The starting design is an 86-residue minibinder of helices and strands, and modelling finds no settled way for it to sit on its target. That target is the laminin G-like domain of an EGF and laminin G domain-containing protein from Acropora millepora.

Starting binder: EEKEYVKALEKMNITKEDIEKIIKEAGEDFDVVVLAEAEVDGKTYWLVAKNDFPDGEPEYLLMDEDGNVLQEFKLEGNKLIPIPLN

Target: SASRQFTGEGYLEYRTTSGNIIDSDKDELRVEFSTVQPSGLLFYARNSGGPFADYVALELVGGRLRFSIRYGRSSHSTENLHETLLGKNLNDAKSHSVEILHDKDVTTIYLDKTSDQEKAEHSFKTKYTKLDIDVAMYVGGAFDFKALLSVKSNALFMGCIFQAEFKKILPGPEKVIDFLKDDKVTTYPRTMNQKC

All structures and binding effects here are computed, not measured. Each variant is built on and compared with the incumbent, the best design so far. Residues belong to the binder unless called the target's.

## Val48Trp

Val48, in the second strand, has no assignable contacts. How does Val48Trp affect binding strength?

Predicted binding decreases. The larger side chain still leaves the binder without a reliable pose, so contacts cannot explain why.

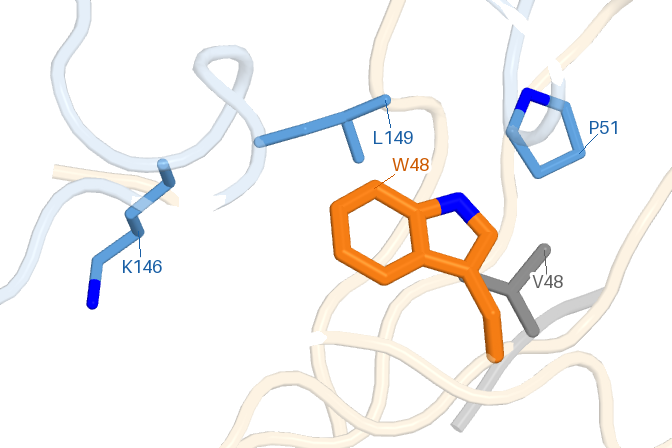
Val48Trp, with the old side chain gray, the new one orange, and target Pro51, Lys146 and Leu149 blue. Each close-up shows one of several predicted models, with close polar atoms joined by dashes; the description keeps to bonds found in a majority of the models.

## Val33Ile/Lys50Leu/Glu65His

Val33 and Lys50 lie in strands and Glu65 in a loop, all without known partners. Would dropping this variant mean missing a better binder?

No, computed binding declines. The placement remains uncertain, and no single edit can be blamed.

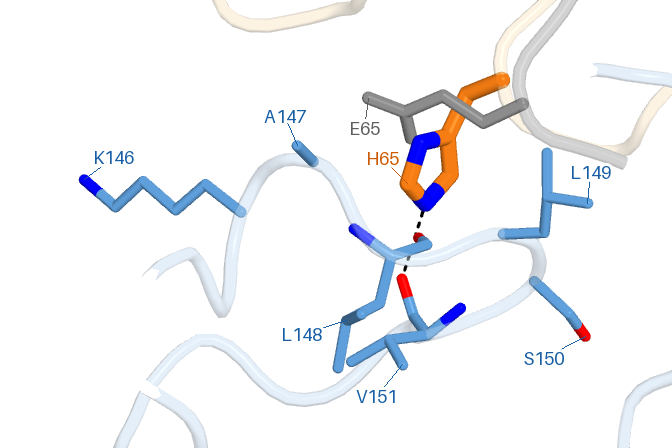
Glu65His near target Lys146 through Val151, with the old binder laid onto the new pose.

## Asp66Pro

Asp66 is a loop residue, also without known partners. Is binding gained or reduced with proline here?

A large gain is predicted, and this variant becomes the incumbent. The binder now docks in a definite way, with the Pro66 backbone hydrogen-bonded to target Arg46. Proline restricts the backbone, so it may hold the loop in a shape that suits the target.

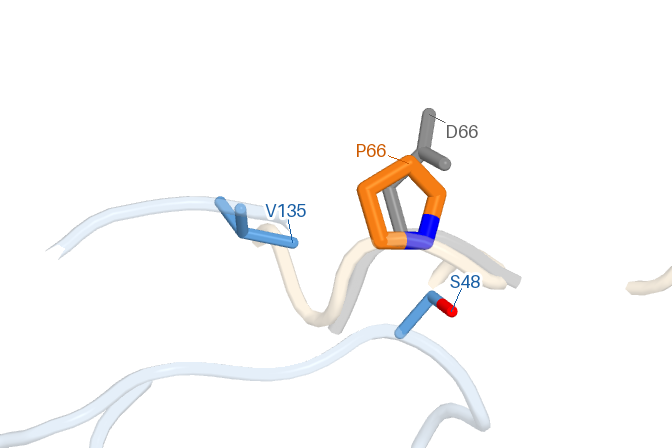
Asp66Pro beside target Ser48 and Val135.

## Lys50Glu

From the second strand, Lys50 hydrogen-bonds to the backbone of target Phe145, Lys146 and Leu148. What does reversing its charge do?

Predicted binding falls sharply, and the pose becomes uncertain. Lysine can donate hydrogen bonds to backbone carbonyl oxygens, whereas glutamate probably repels them.

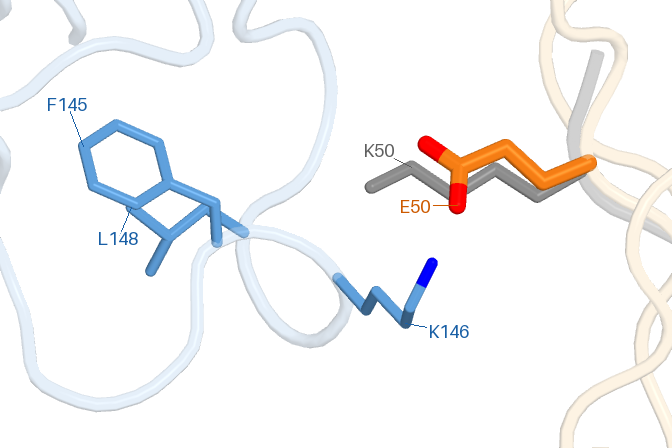
Lys50Glu laid onto the earlier pose, near target Phe145, Lys146 and Leu148.

## Asp18Glu/Ile22Leu/Phe53Tyr

Asp18 and Ile22, in the second helix, make no lasting target contact, while loop residue Phe53 grazes target Asn154. Would we miss a better binder by skipping these edits?

Yes, the variant is predicted to bind better and becomes the incumbent. Tyr53 rests against target Lys152, which loses its salt bridge to binder Asp31, and the helix positions stay out of contact. An aromatic ring against lysine's long chain is a plausible benefit, though its share is not isolated.

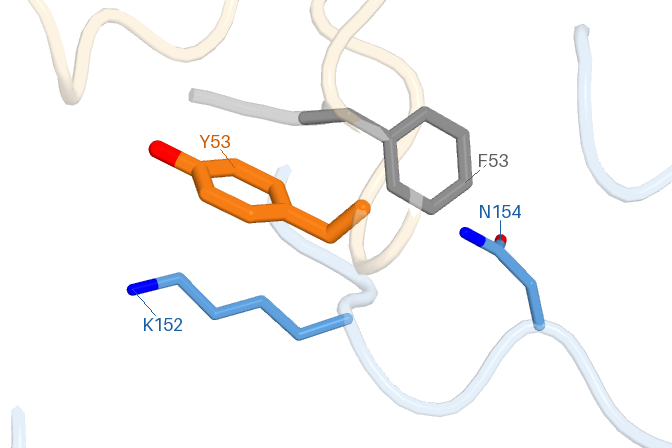
Phe53Tyr with target Lys152 and Asn154.

## Val6Tyr/Pro66Asp

Val6, in the first helix, is off the interface, and Pro66 now only brushes target Arg46, Asn47 and Ser48. Do these edits strengthen or weaken binding?

They weaken it greatly in the prediction. Tyr6 finds no partner and Asp66 brushes the same residues, so contacts do not explain the loss. A looser loop or a disturbed helix could contribute.

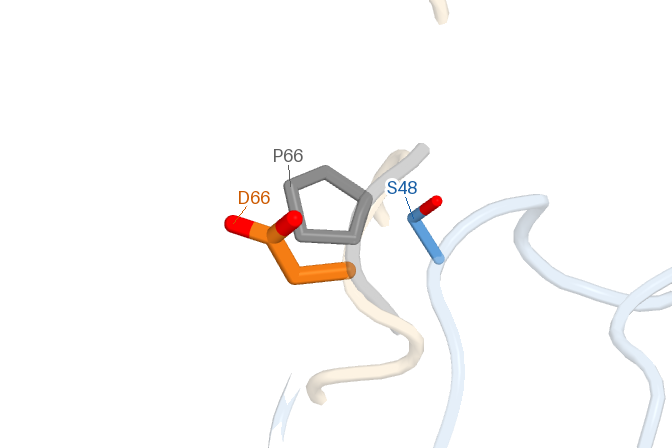
Pro66Asp beside target Ser48.

## Glu59Ala/Pro66Asp/Phe73Tyr

Glu59, in the third strand, forms a salt bridge with target Lys146. Pro66 skims the target, and fourth-strand Phe73 has no steady partner. What is the impact of replacing all three?

Modelled binding decreases. Ala59 loses the bridge, Tyr53 leaves target Lys152, and Tyr73 gains nothing. The Asp66 backbone bonds to target Arg46, so that bond does not require proline. The lost charge pair and a more flexible loop are both plausible costs.

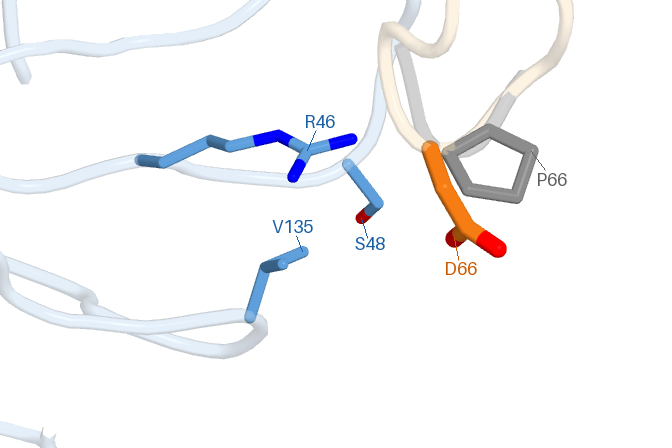
Pro66Asp with target Arg46, Ser48 and Val135.

## Leu62Ile

Leu62 sits in the third strand without steadily touching the target. Would discarding Leu62Ile cost us a better binder?

No, predicted binding declines. Ile62 also stays out of contact, and Asp31 regains its salt bridge to target Lys152, so the contacts leave the decline unexplained.

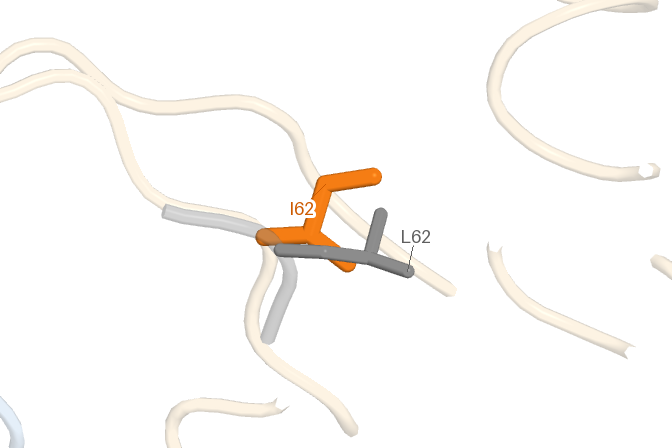
Leu62Ile, with no target residue close enough to draw.

## Asp31Leu/Val48Ile

Loop residue Asp31 lies against target Ser150 and hydrogen-bonds to its backbone, while Val48 meets target Pro51. Is binding gained or reduced with these more hydrophobic side chains?

It is reduced in the model. Leu31 touches target Ser150 and Lys152, and Ile48 keeps target Pro51. Elsewhere, Trp46 meets target Gly49, Met63 meets target Ala147, and the Pro66 backbone bonds to target Arg46. Losing Asp31's hydrogen bond may outweigh these additions, though Ile48 could share the blame.

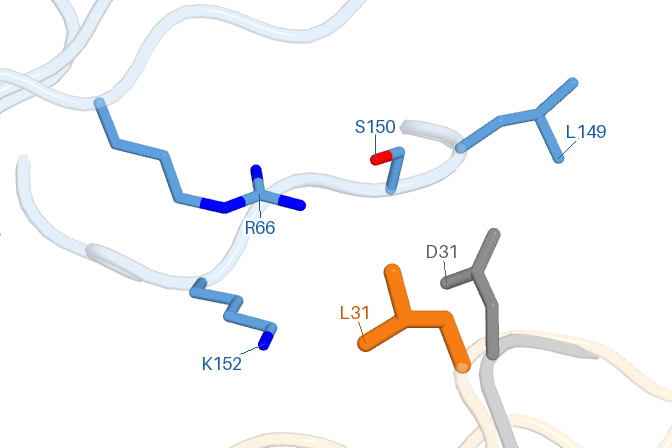
Asp31Leu among target Arg66, Leu149, Ser150 and Lys152.

## Lys50Arg/Tyr53Phe/Leu61Gly

Lys50 bonds to the backbone of target Phe145 and Leu148 and, like third-strand Leu61, presses against target Lys146. Tyr53 meets target Lys152. How does binding respond to these edits?

Computed binding drops steeply, and no dependable pose remains. Arginine keeps the charge but may fit poorly, while glycine removes a packing surface and could weaken the strand. Neither effect can be separated from losing tyrosine's hydroxyl.

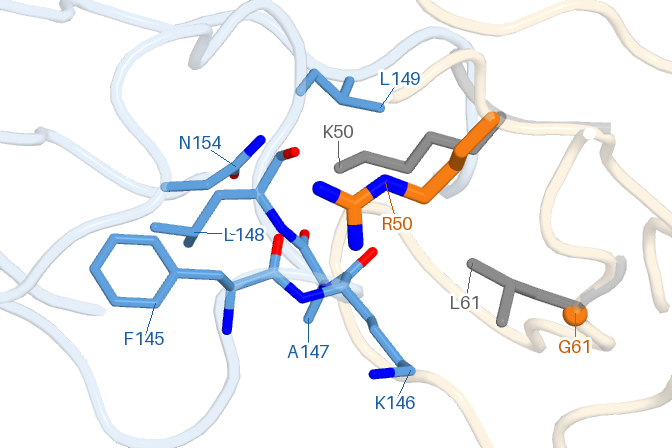
Lys50Arg and Leu61Gly laid onto the earlier pose, near target Phe145 through Leu149.

## Met63Ser

Met63, in the third strand, lightly touches target Gly50, Pro51 and Ala147. Would leaving out Met63Ser mean overlooking a better binder?

No, predicted binding is far worse, and the binder no longer settles in place. Small, polar serine probably cannot cover this nonpolar patch, which suggests that even light contacts can matter.

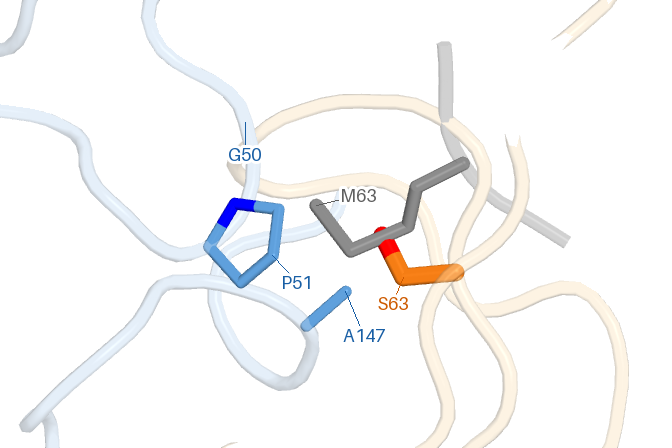
Met63Ser with target Gly50, Pro51 and Ala147.

## Val69Asp

Loop residue Val69 nestles against target Lys146 and Ala147. Does binding rise or fall with aspartate here?

It is predicted to fall heavily, leaving no reliable pose. Despite the nearby lysine, this spot seems to need nonpolar packing, and stripping water from a carboxylate is costly.

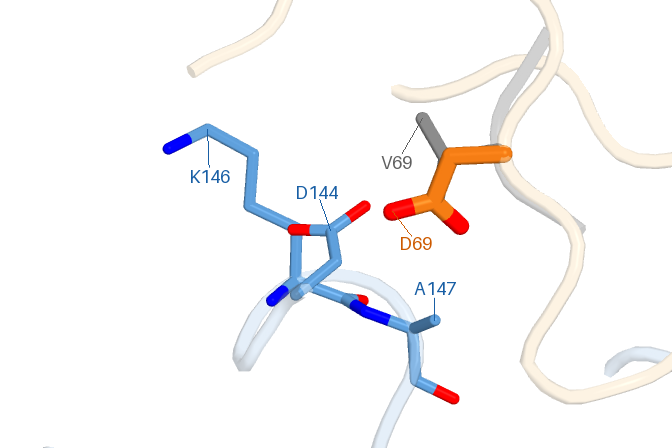
Val69Asp laid onto the earlier pose, near target Asp144, Lys146 and Ala147.

## Asp31Ala/Tyr53His/Glu72Gln

Asp31 holds target Ser150, Tyr53 meets target Lys152, and fourth-strand Glu72 lies against target Lys146, forming a salt bridge. What do these edits do to binding strength?

Expected binding decreases. Ala31 and His53 lose their contacts, while Gln72 keeps the packing but not the bridge. Any of these losses could contribute.

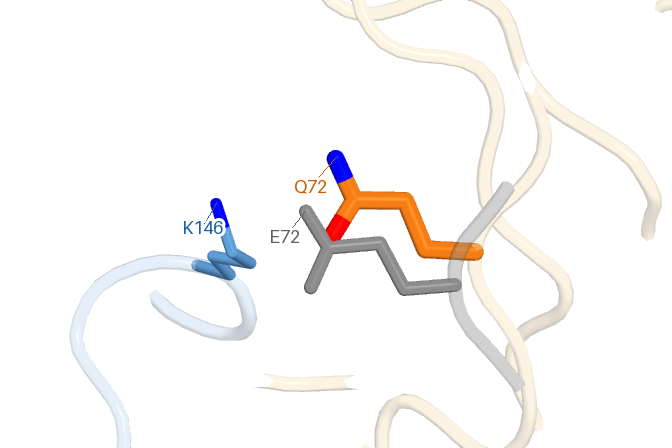
Glu72Gln beside target Lys146.

## Val34Ile/Lys50Gly/Tyr53Phe

First-strand Val34 rests on target Pro51 and Phe52, Lys50 grips the backbone around target Lys146, and Tyr53 meets target Lys152. Would passing over this variant forfeit a better binder?

No, modelled binding is much weaker and the pose uncertain. Removing the Lys50 side chain is the likeliest cause, consistent with Lys50Glu, but it is not isolated here.

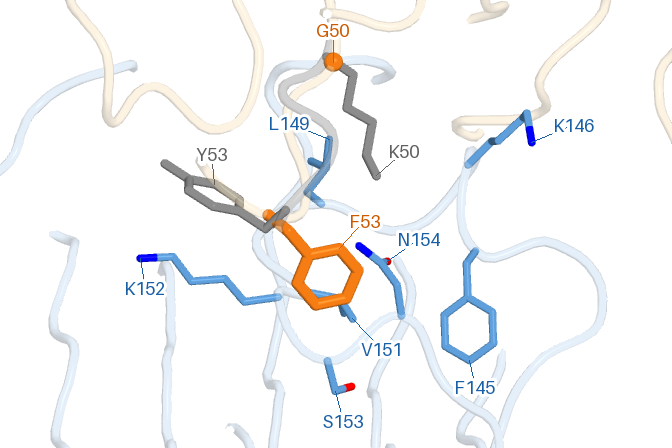
Lys50Gly and Tyr53Phe laid onto the earlier pose, near target Phe145, Lys146, Lys152 and Asn154.

## Leu9Phe/Leu62Ile

Neither Leu9, in the first helix, nor Leu62 steadily touches the target. Is binding gained or reduced with this pair?

A gain is predicted, making this variant the incumbent. Neither new residue contacts the target, and Glu72 loses its packing against target Lys146 while keeping the salt bridge, so contacts do not explain the gain. Since Leu62Ile alone fares worse, Phe9 appears to make the difference, by itself or with Ile62, perhaps through the binder's internal packing.

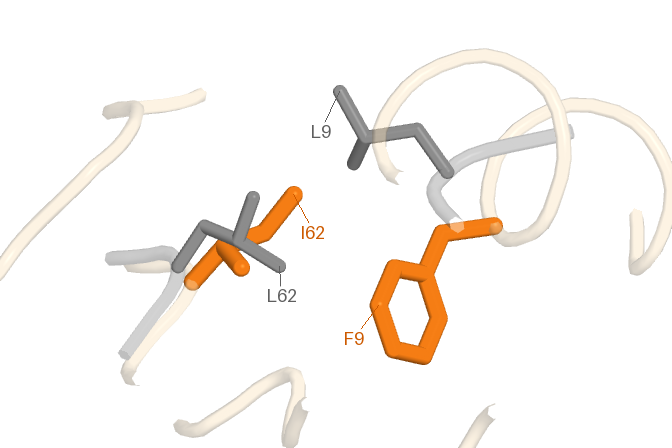
Leu9Phe and Leu62Ile, with no target residue close enough to draw.

This last incumbent is the best design overall, with a confidently modelled interface and far better predicted binding than the start. It carries Leu9Phe/Asp18Glu/Ile22Leu/Phe53Tyr/Leu62Ile/Asp66Pro.

Final binder: EEKEYVKAFEKMNITKEEIEKLIKEAGEDFDVVVLAEAEVDGKTYWLVAKNDYPDGEPEYLIMDEPGNVLQEFKLEGNKLIPIPLN

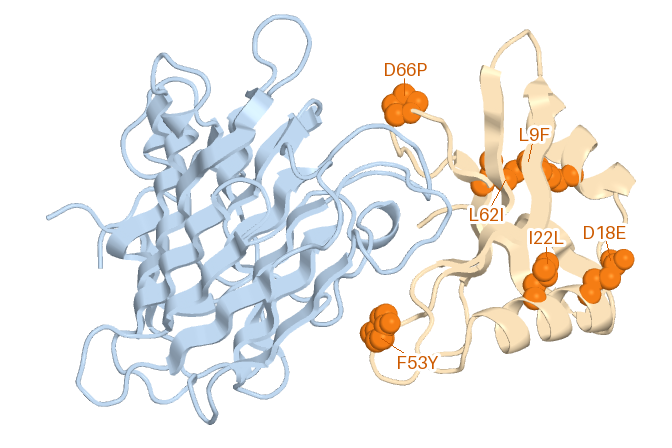
The final complex, with the target pale blue, the binder pale orange, and side chains that differ from the start as orange spheres.

## What this target wants

The predictions favor surrounding target Lys146 with complementary chemistry: Glu59 and Glu72 for its charge, Leu61 and Val69 for nonpolar packing, and Lys50 for hydrogen bonding to the nearby target backbone. They also favor hydrophobic cover, with Val34, Trp46, Val48 and Met63 around target Pro51, and Val32 on target Leu149.

In the loops, the favored residues are Asp31, bonding to the backbone of target Ser150, and Tyr53, against target Lys152. Proline at 66 gives the clearest predicted gain, probably by shaping the loop in which Glu65 bonds to target Gly49 and Gly50 while Gly67 and Asn68 bond to target Arg46.

The predictions argue against an acid at 50 or 69 and a small polar residue at 63. Every variant that replaces Lys50 or Asp31, gives up Pro66, or removes a salt bridge to target Lys146 also fares worse, although most carry other edits too.